Scientist: A phenylalanine stands at the start of the last helix of our target, a Roadblock/LAMTOR2 domain-containing protein from Thermocladium.

The target sequence is MNFDEAINGLNTMLGRIIDENKEYLSGLLLLSRDGSLLAYRTNGPVLGDRSDAEVALPASKLMECINKFIESSRIGSFRSMVMETPELIIVINSTSNGSIMALMPPSVPTGVAYMVIDRYMQQLDQAMADIERSERDITIEEIGRPGEGSESLAPDDFDYIILYLRERLKAVAKG

The starting binder, a 75-residue minibinder, is MFKNIRRLRKVFKEVLEELEGEAYDEVKKEEKDFINYLKIKVMNENLTKEQFKKLMEKEVKKVVKKVEKIIKKYR

This is the structural model for those sequences.
Amino acid sequence: MNFDEAINGLNTMLGRIIDENKEYLSGLLLLSRDGSLLAYRTNGPVLGDRSDAEVALPASKLMECINKFIESSRIGSFRSMVMETPELIIVINSTSNGSIMALMPPSVPTGVAYMVIDRYMQQLDQAMADIERSERDITIEEIGRPGEGSESLAPDDFDYIILYLRERLKAVAKG
Amino acid sequence: MFKNIRRLRKVFKEVLEELEGEAYDEVKKEEKDFINYLKIKVMNENLTKEQFKKLMEKEVKKVVKKVEKIIKKYR
Repeated sequence: MNFDEAINGLNTMLGRIIDENKEYLSGLLLLSRDGSLLAYRTNGPVLGDRSDAEVALPASKLMECINKFIESSRIGSFRSMVMETPELIIVINSTSNGSIMALMPPSVPTGVAYMVIDRYMQQLDQAMADIERSERDITIEEIGRPGEGSESLAPDDFDYIILYLRERLKAVAKG
Repeated sequence: MFKNIRRLRKVFKEVLEELEGEAYDEVKKEEKDFINYLKIKVMNENLTKEQFKKLMEKEVKKVVKKVEKIIKKYR
């Protein structure tokens, strides 16, 4: 399974899960172990007019803080957490492959919130593992094959942007 | 679109291998924020190829300036 297929599959799965649970789920965020966003889906605007970056970027930092607190407090490993505000309930579950963060209306009872996530946790965790595996495999393919033309890649309209970044960052690292 | 985001991440990996300590930590943070932002835009907006290209150009220029500032700070 290639990376684009794995991402599309995960996004479809998130859409289906949200559609099946519209009363309880306003959004889902999936984060890898290193804090990278793997997938994100919402059922309409969740946090008003704020950009998705204003939500997803803090999510990675929040997980770092949670893990640091658990570690320094020596109270085991992080498993789950609920945060409640007047506008949103956020339920966070740790998995083998990262974290699942569910956004829910504030009227959702806590037991229901846990039950909704628990129902899909194994399925979501497996999908996150598949993305991590496919990303590793695709990286090998992106290096290209020795010998043929443009290494199975035609010239890309984005090549100049990639080259610009590489040249500028290399210059800065040397200089 | 995700293919090109991964290409950007690989460039950062090359640069990060040459950094250590606090400079590494700060550049890694900028890389993570930059990559996550692009992923979110692609996942949640129906960007055309041209819209994504313009977004990449803009965000690449921004992150280069941030990384330049970080590396000068620790040099």

Colleague: Every structure and binding outcome here is computed, not measured. Substituted residues are the binder's, and those they touch are the target's.

Scientist: The starting design has no reliable pose, so no contacts to list. Is binding lost with Asp33 to Tyr, Tyr37 to Met and Val64 to Trp?

Colleague: No, it's predicted to be preserved. Tyr33 and Met37 rest on Leu57, while Trp64 hydrogen-bonds to Tyr164 and touches Arg168 and Val172. These contacts bring no clear gain, so the start remains the working design.

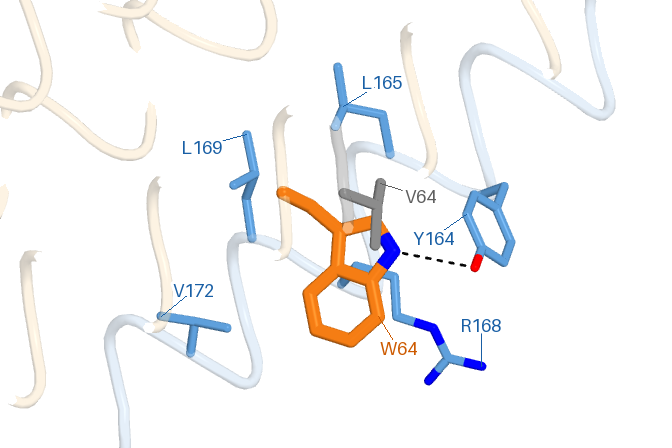
Val64 to Trp near the target's Tyr164, Arg168 and Val172, with the old side chain gray, the new one orange and target residues blue. Throughout, dashed lines are the polar contacts of just the one model drawn; the text follows the consensus of the predictions, so the two can differ.

Scientist: If it acquires Leu8 to Phe, Lys49 to Ala and Glu57 to Phe, which way does binding move?

Colleague: Downward, most likely. No dependable pose emerges, so contacts can't explain why.

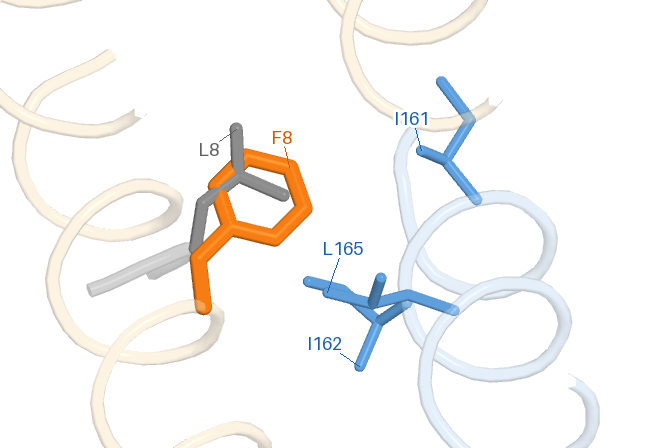
Leu8 to Phe beside the target's Ile161, Ile162 and Leu165.

Scientist: What is the expected effect of Val11 to Gln, Phe12 to Met and Val60 to Leu?

Colleague: They're expected to diminish binding. The pose stays uncertain, and we keep the start.

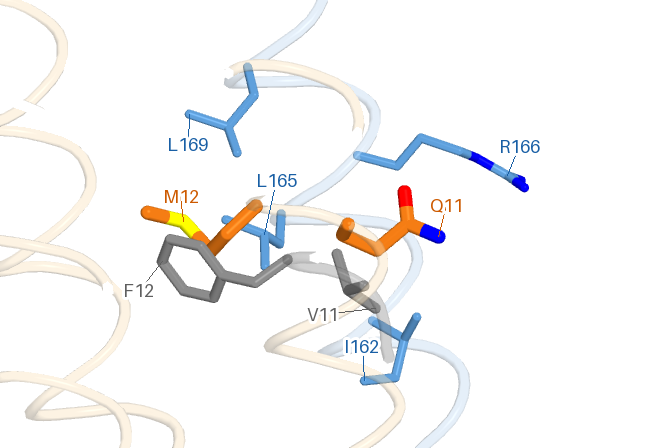
Val11 to Gln and Phe12 to Met near the target's Leu165, Arg166 and Leu169.

Scientist: Do Phe2 to Tyr, Lys39 to Thr and Arg75 to Lys make it a weaker binder?

Colleague: Far stronger, in fact, by prediction. Tyr2, in the first helix, lies against Phe3 and Ile7 and hydrogen-bonds to Asn11. Thr39 grazes Leu37 and Leu38, and the terminal Lys75 bonds to Gly175's backbone. Tyrosine's hydroxyl may help fix the ring in place, though no substitution is isolated. This becomes the working design.

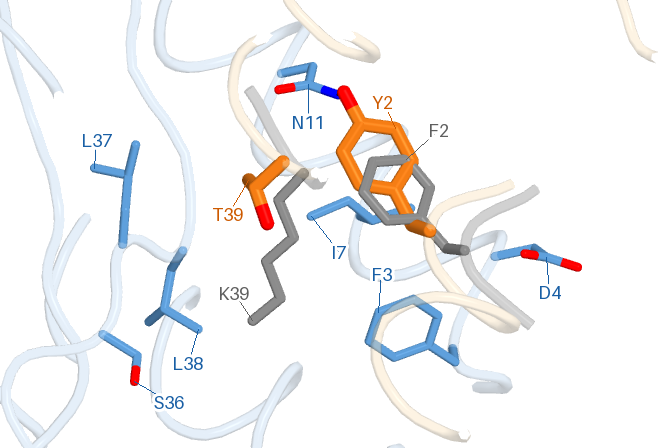
Phe2 to Tyr and Lys39 to Thr with the target's Phe3, Ile7, Asn11, Leu37 and Leu38.

Scientist: In the third helix, Phe52 sits on Phe158, and Glu68 pairs with Arg168 and touches Val172. Do Phe52 to His and Glu68 to Leu, with Thr39 to Ser, bring stronger binding?

Colleague: No, predicted binding weakens. Ser39 skims Leu37, His52 still meets Phe158, and Leu68 keeps Val172 but cannot form the salt bridge. That loss, or a more polar ring against Phe158, could be responsible.

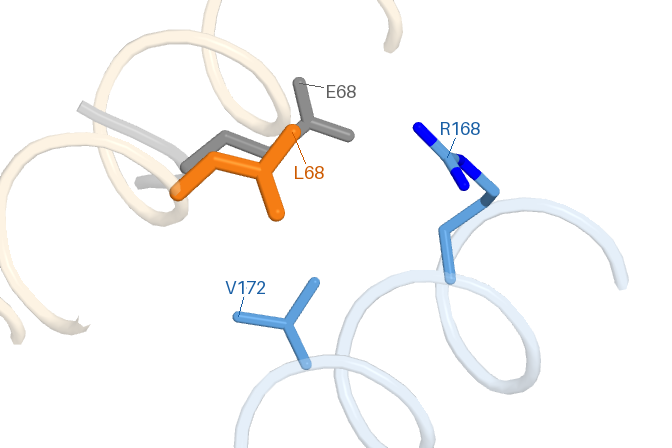
Glu68 to Leu beside the target's Arg168 and Val172.

Scientist: Lys3 touches Phe3 and Ile138 and pairs with Glu142. Arg7 lies against Ile138 and Ile162, bonds to the backbone of Thr139 and Ile140, and pairs with Asp156 and Asp159. Lys53 touches Phe158. Is changing all three to Gln enhancing, neutral or detrimental?

Colleague: Detrimental, as modelled. Gln53 gains a hydrogen bond to Tyr160, but Gln3 keeps only Ile138 and Gln7 only Ile162. Neutral glutamine probably serves this acidic region poorly.

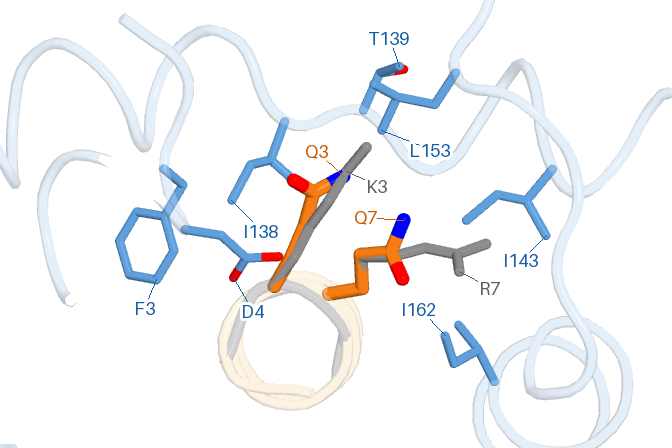
Arg7 to Gln and Lys3 to Gln near the target's Phe3, Ile138, Thr139 and Ile162.

Scientist: Asn4 rests on Phe158, while Lys10 bonds to the backbone of Glu135 and Ile138 and touches Ile140. Is binding lost with Asn4 to Leu, Arg7 to Trp and Lys10 to Tyr?

Colleague: Yes, predicted binding declines sharply, and no reliable pose remains. Bulky, uncharged rings presumably can't replace flexible, positive side chains that reach the loop's backbone.

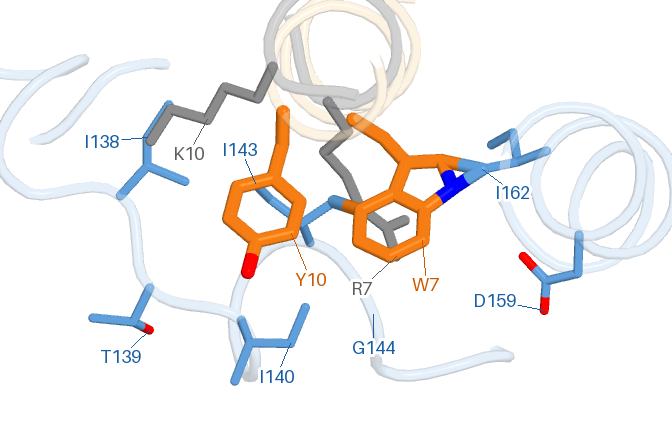
Arg7 to Trp and Lys10 to Tyr near the target's Ile138, Ile140 and Asp159.

Scientist: Glu18 only brushes Ala173, and Asn44 brushes Tyr40 and Asp52. With Glu18 to Phe, Asn44 to Val and Lys3 to Tyr, where does binding move?

Colleague: Probably nowhere. Phe18 meets Lys174 and Val44 meets Asp52. Tyr3 gives up the Glu142 salt bridge but keeps Ile138 and bonds to Asp4 and Thr139 through backbone contacts, which may compensate. The working design stays.

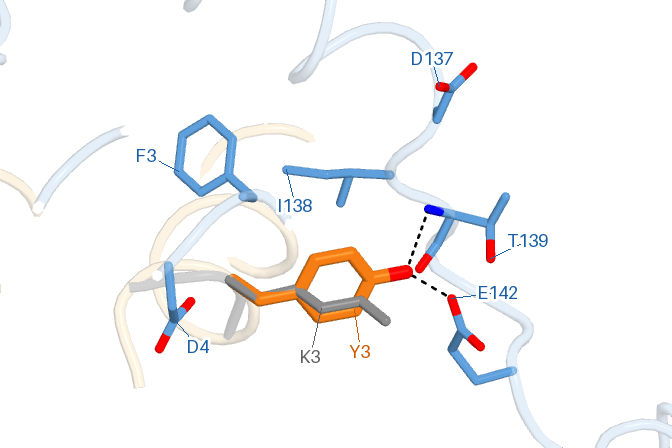
Lys3 to Tyr with the target's Asp4, Ile138, Thr139 and Glu142.

Scientist: In the second helix, Asp33 grazes Lys61, Tyr37 grazes Leu57, and Ile40 nestles against Leu37, Ala53, Ala56 and Leu57. What should we expect from Asp33 to Asn, Tyr37 to Ser and Ile40 to Val?

Colleague: Little effect on predicted binding, so they aren't kept. Asn33 skims Leu57, Ser37 has no lasting contact, and Val40 shifts to Tyr40 and Asp52. This face seems tolerant of smaller side chains.

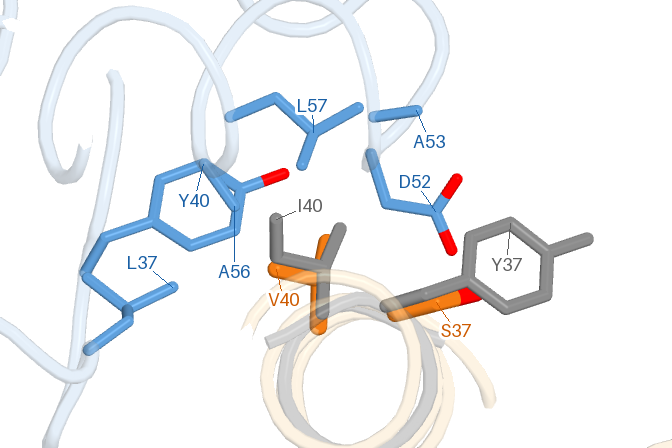
Ile40 to Val and Tyr37 to Ser near the target's Tyr40, Asp52, Ala53 and Leu57.

Scientist: Val60 sits against Ile161, Tyr164 and Leu165. Does Val60 to Ala, with Tyr2 to Glu and Asn4 to Ile, weaken the binder?

Colleague: Yes, it's predicted to be much weaker, with no trustworthy pose. Glutamate puts a charge where a ring covered Phe3 and Ile7, and alanine offers less hydrophobic surface. Either could matter, as could Ile4.

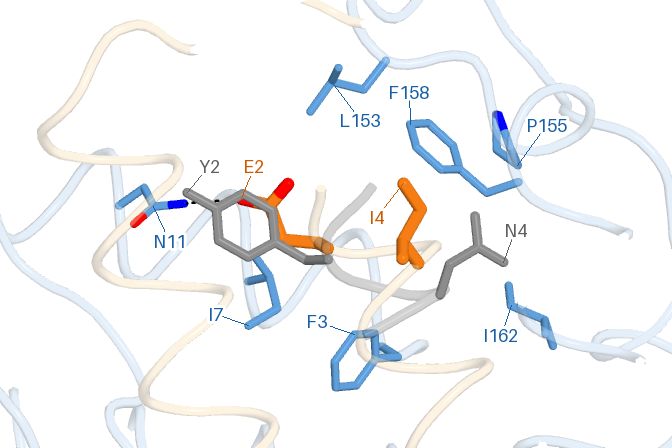
Tyr2 to Glu and Asn4 to Ile near the target's Phe3, Ile7, Asn11 and Phe158.

Scientist: Arg6 touches Phe3 and Ile138 and pairs with Glu135, and Ile71 touches Val172. Do Arg6 to Gln, Arg7 to Ala and Ile71 to Val strengthen binding?

Colleague: No, modelled binding weakens greatly and the pose becomes uncertain. Losing Arg7 is a plausible cause, since alanine can reach neither the aspartates nor the loop's backbone.

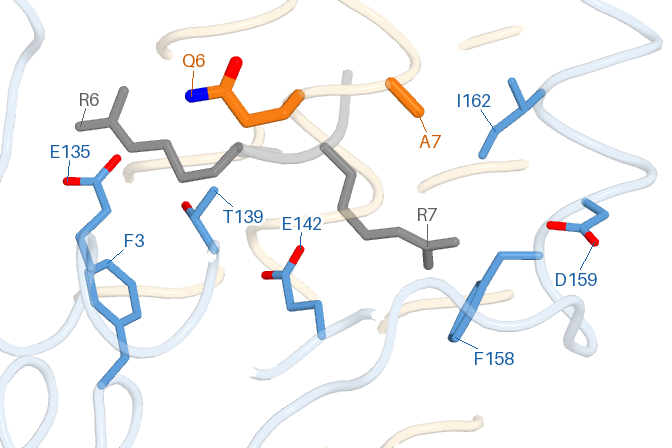
Arg7 to Ala and Arg6 to Gln near the target's Phe3, Glu135, Thr139 and Asp159.

Scientist: How would you classify Arg7 to Ala alongside Asn4 to Lys and Lys75 to Phe, which replace the residues on Phe158 and Gly175?

Colleague: Detrimental in the prediction, though less severely than the last round. Ala7 makes only glancing contacts and Phe75 no stable ones. Lys4 takes over the salt bridges to Asp156 and Asp159, so a positive charge from one helical turn away may partly stand in for Arg7.

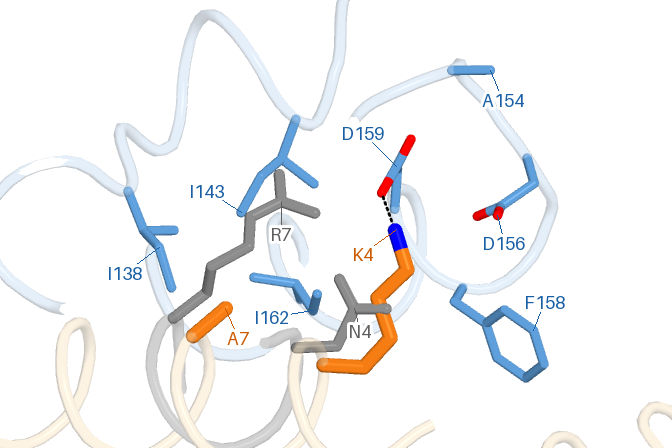
Arg7 to Ala and Asn4 to Lys with the target's Asp156, Phe158, Asp159 and Ile162.

Scientist: Lys32 bonds to Asp34's backbone, Met43 lies on Ala39 and Tyr40, and Arg6 still pairs with Glu135. Is binding lost with Arg6 to Glu, Lys32 to Leu and Met43 to Gln?

Colleague: No, a large gain is predicted, giving a new working design. Leu32 settles against Gly35 and Ser60. Gln43 stays on Tyr40 and hydrogen-bonds to its backbone and to Asn11. Elsewhere, the binder's Asp25 pairs with Lys68. Glu6 keeps its packing but sits near the like-charged Glu135, so the gain may come from the other substitutions.

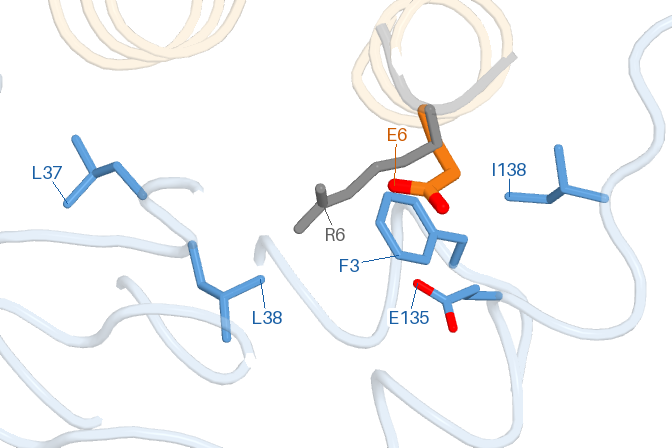
Arg6 to Glu with the target's Phe3, Glu135 and Ile138.

Scientist: Now Ile35 grazes Ser36, Ile40 touches Leu37, Tyr40 and Ala53, and Lys72 has no steady partner. Which way does binding go with Ile35 to Val, Ile40 to Val and Lys72 to Arg?

Colleague: It most likely stays flat, and the working design stands. Val40 loses Leu37 but keeps the rest, while Val35 and Arg72 remain peripheral. Again, valine seems adequate at position 40.

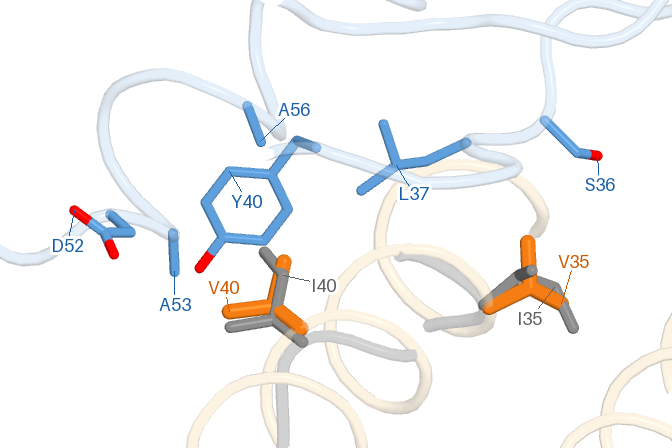
Ile40 to Val and Ile35 to Val near the target's Ser36, Leu37, Tyr40 and Ala53.

Scientist: Asp33 now pairs with Lys61, and Lys3 contacts Asp4, Ile138 and Glu142. What is the expected effect of Lys3 to Leu, Asp33 to Thr and Ile35 to Lys?

Colleague: They're expected to diminish binding. Lys35 gains a salt bridge to Asp34, but Leu3 and Thr33 lose theirs and hardly touch the target. The binder's Tyr2 also lets go of Phe3, Asp4 and Asn11, suggesting that this end of the helix loosens.

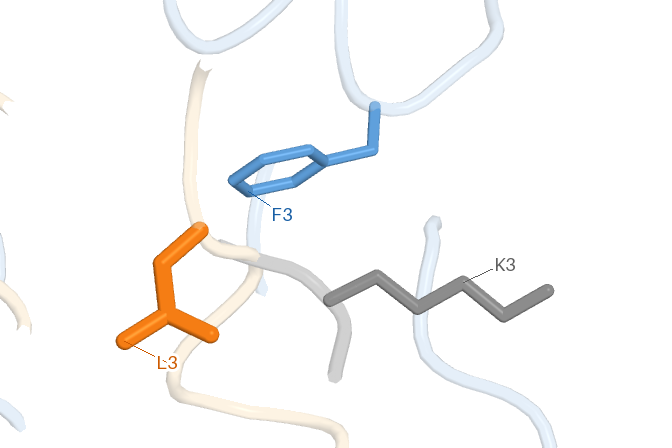
Lys3 to Leu beside the target's Phe3, with the old binder laid onto the new pose.

Scientist: Which design comes out best, and what does this target want?

Colleague: The best carries Phe2 to Tyr, Lys39 to Thr, Arg75 to Lys, Arg6 to Glu, Lys32 to Leu and Met43 to Gln. It has a confidently modelled interface and is predicted to bind far better than the start.

Its sequence is MYKNIERLRKVFKEVLEELEGEAYDEVKKEELDFINYLTIKVQNENLTKEQFKKLMEKEVKKVVKKVEKIIKKYK

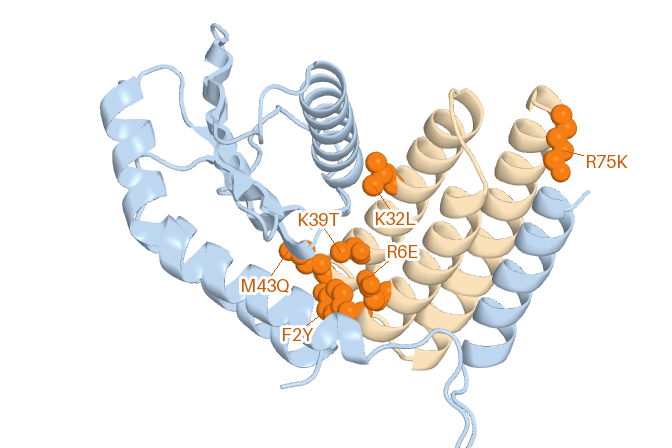
The final complex, with the target pale blue, the binder pale orange and side chains that differ from the start as orange spheres.

Colleague: The predictions favor hydrophobic binder residues at 8, 11, 12, 52, 56 and 60, covering the target's last helix from Phe158 to Leu169, with Glu68 meeting Arg168. They favor Tyr2 against the target's first helix, and Arg7 and Lys10 reaching the backbone around Ile138, with Arg7 also pairing with Asp159. The binder's second helix does well with Leu32 near Ser60 and Gln43 bonding to Asn11 and Tyr40, while position 40 accepts isoleucine or valine.

Avoid replacing Arg7, since every round that does so is predicted to bind worse. Be wary too of an acid at 2, leucine or glutamine at 3, and branched hydrophobic residues at 4. Because substitutions come in groups, these remain inferences about individual positions.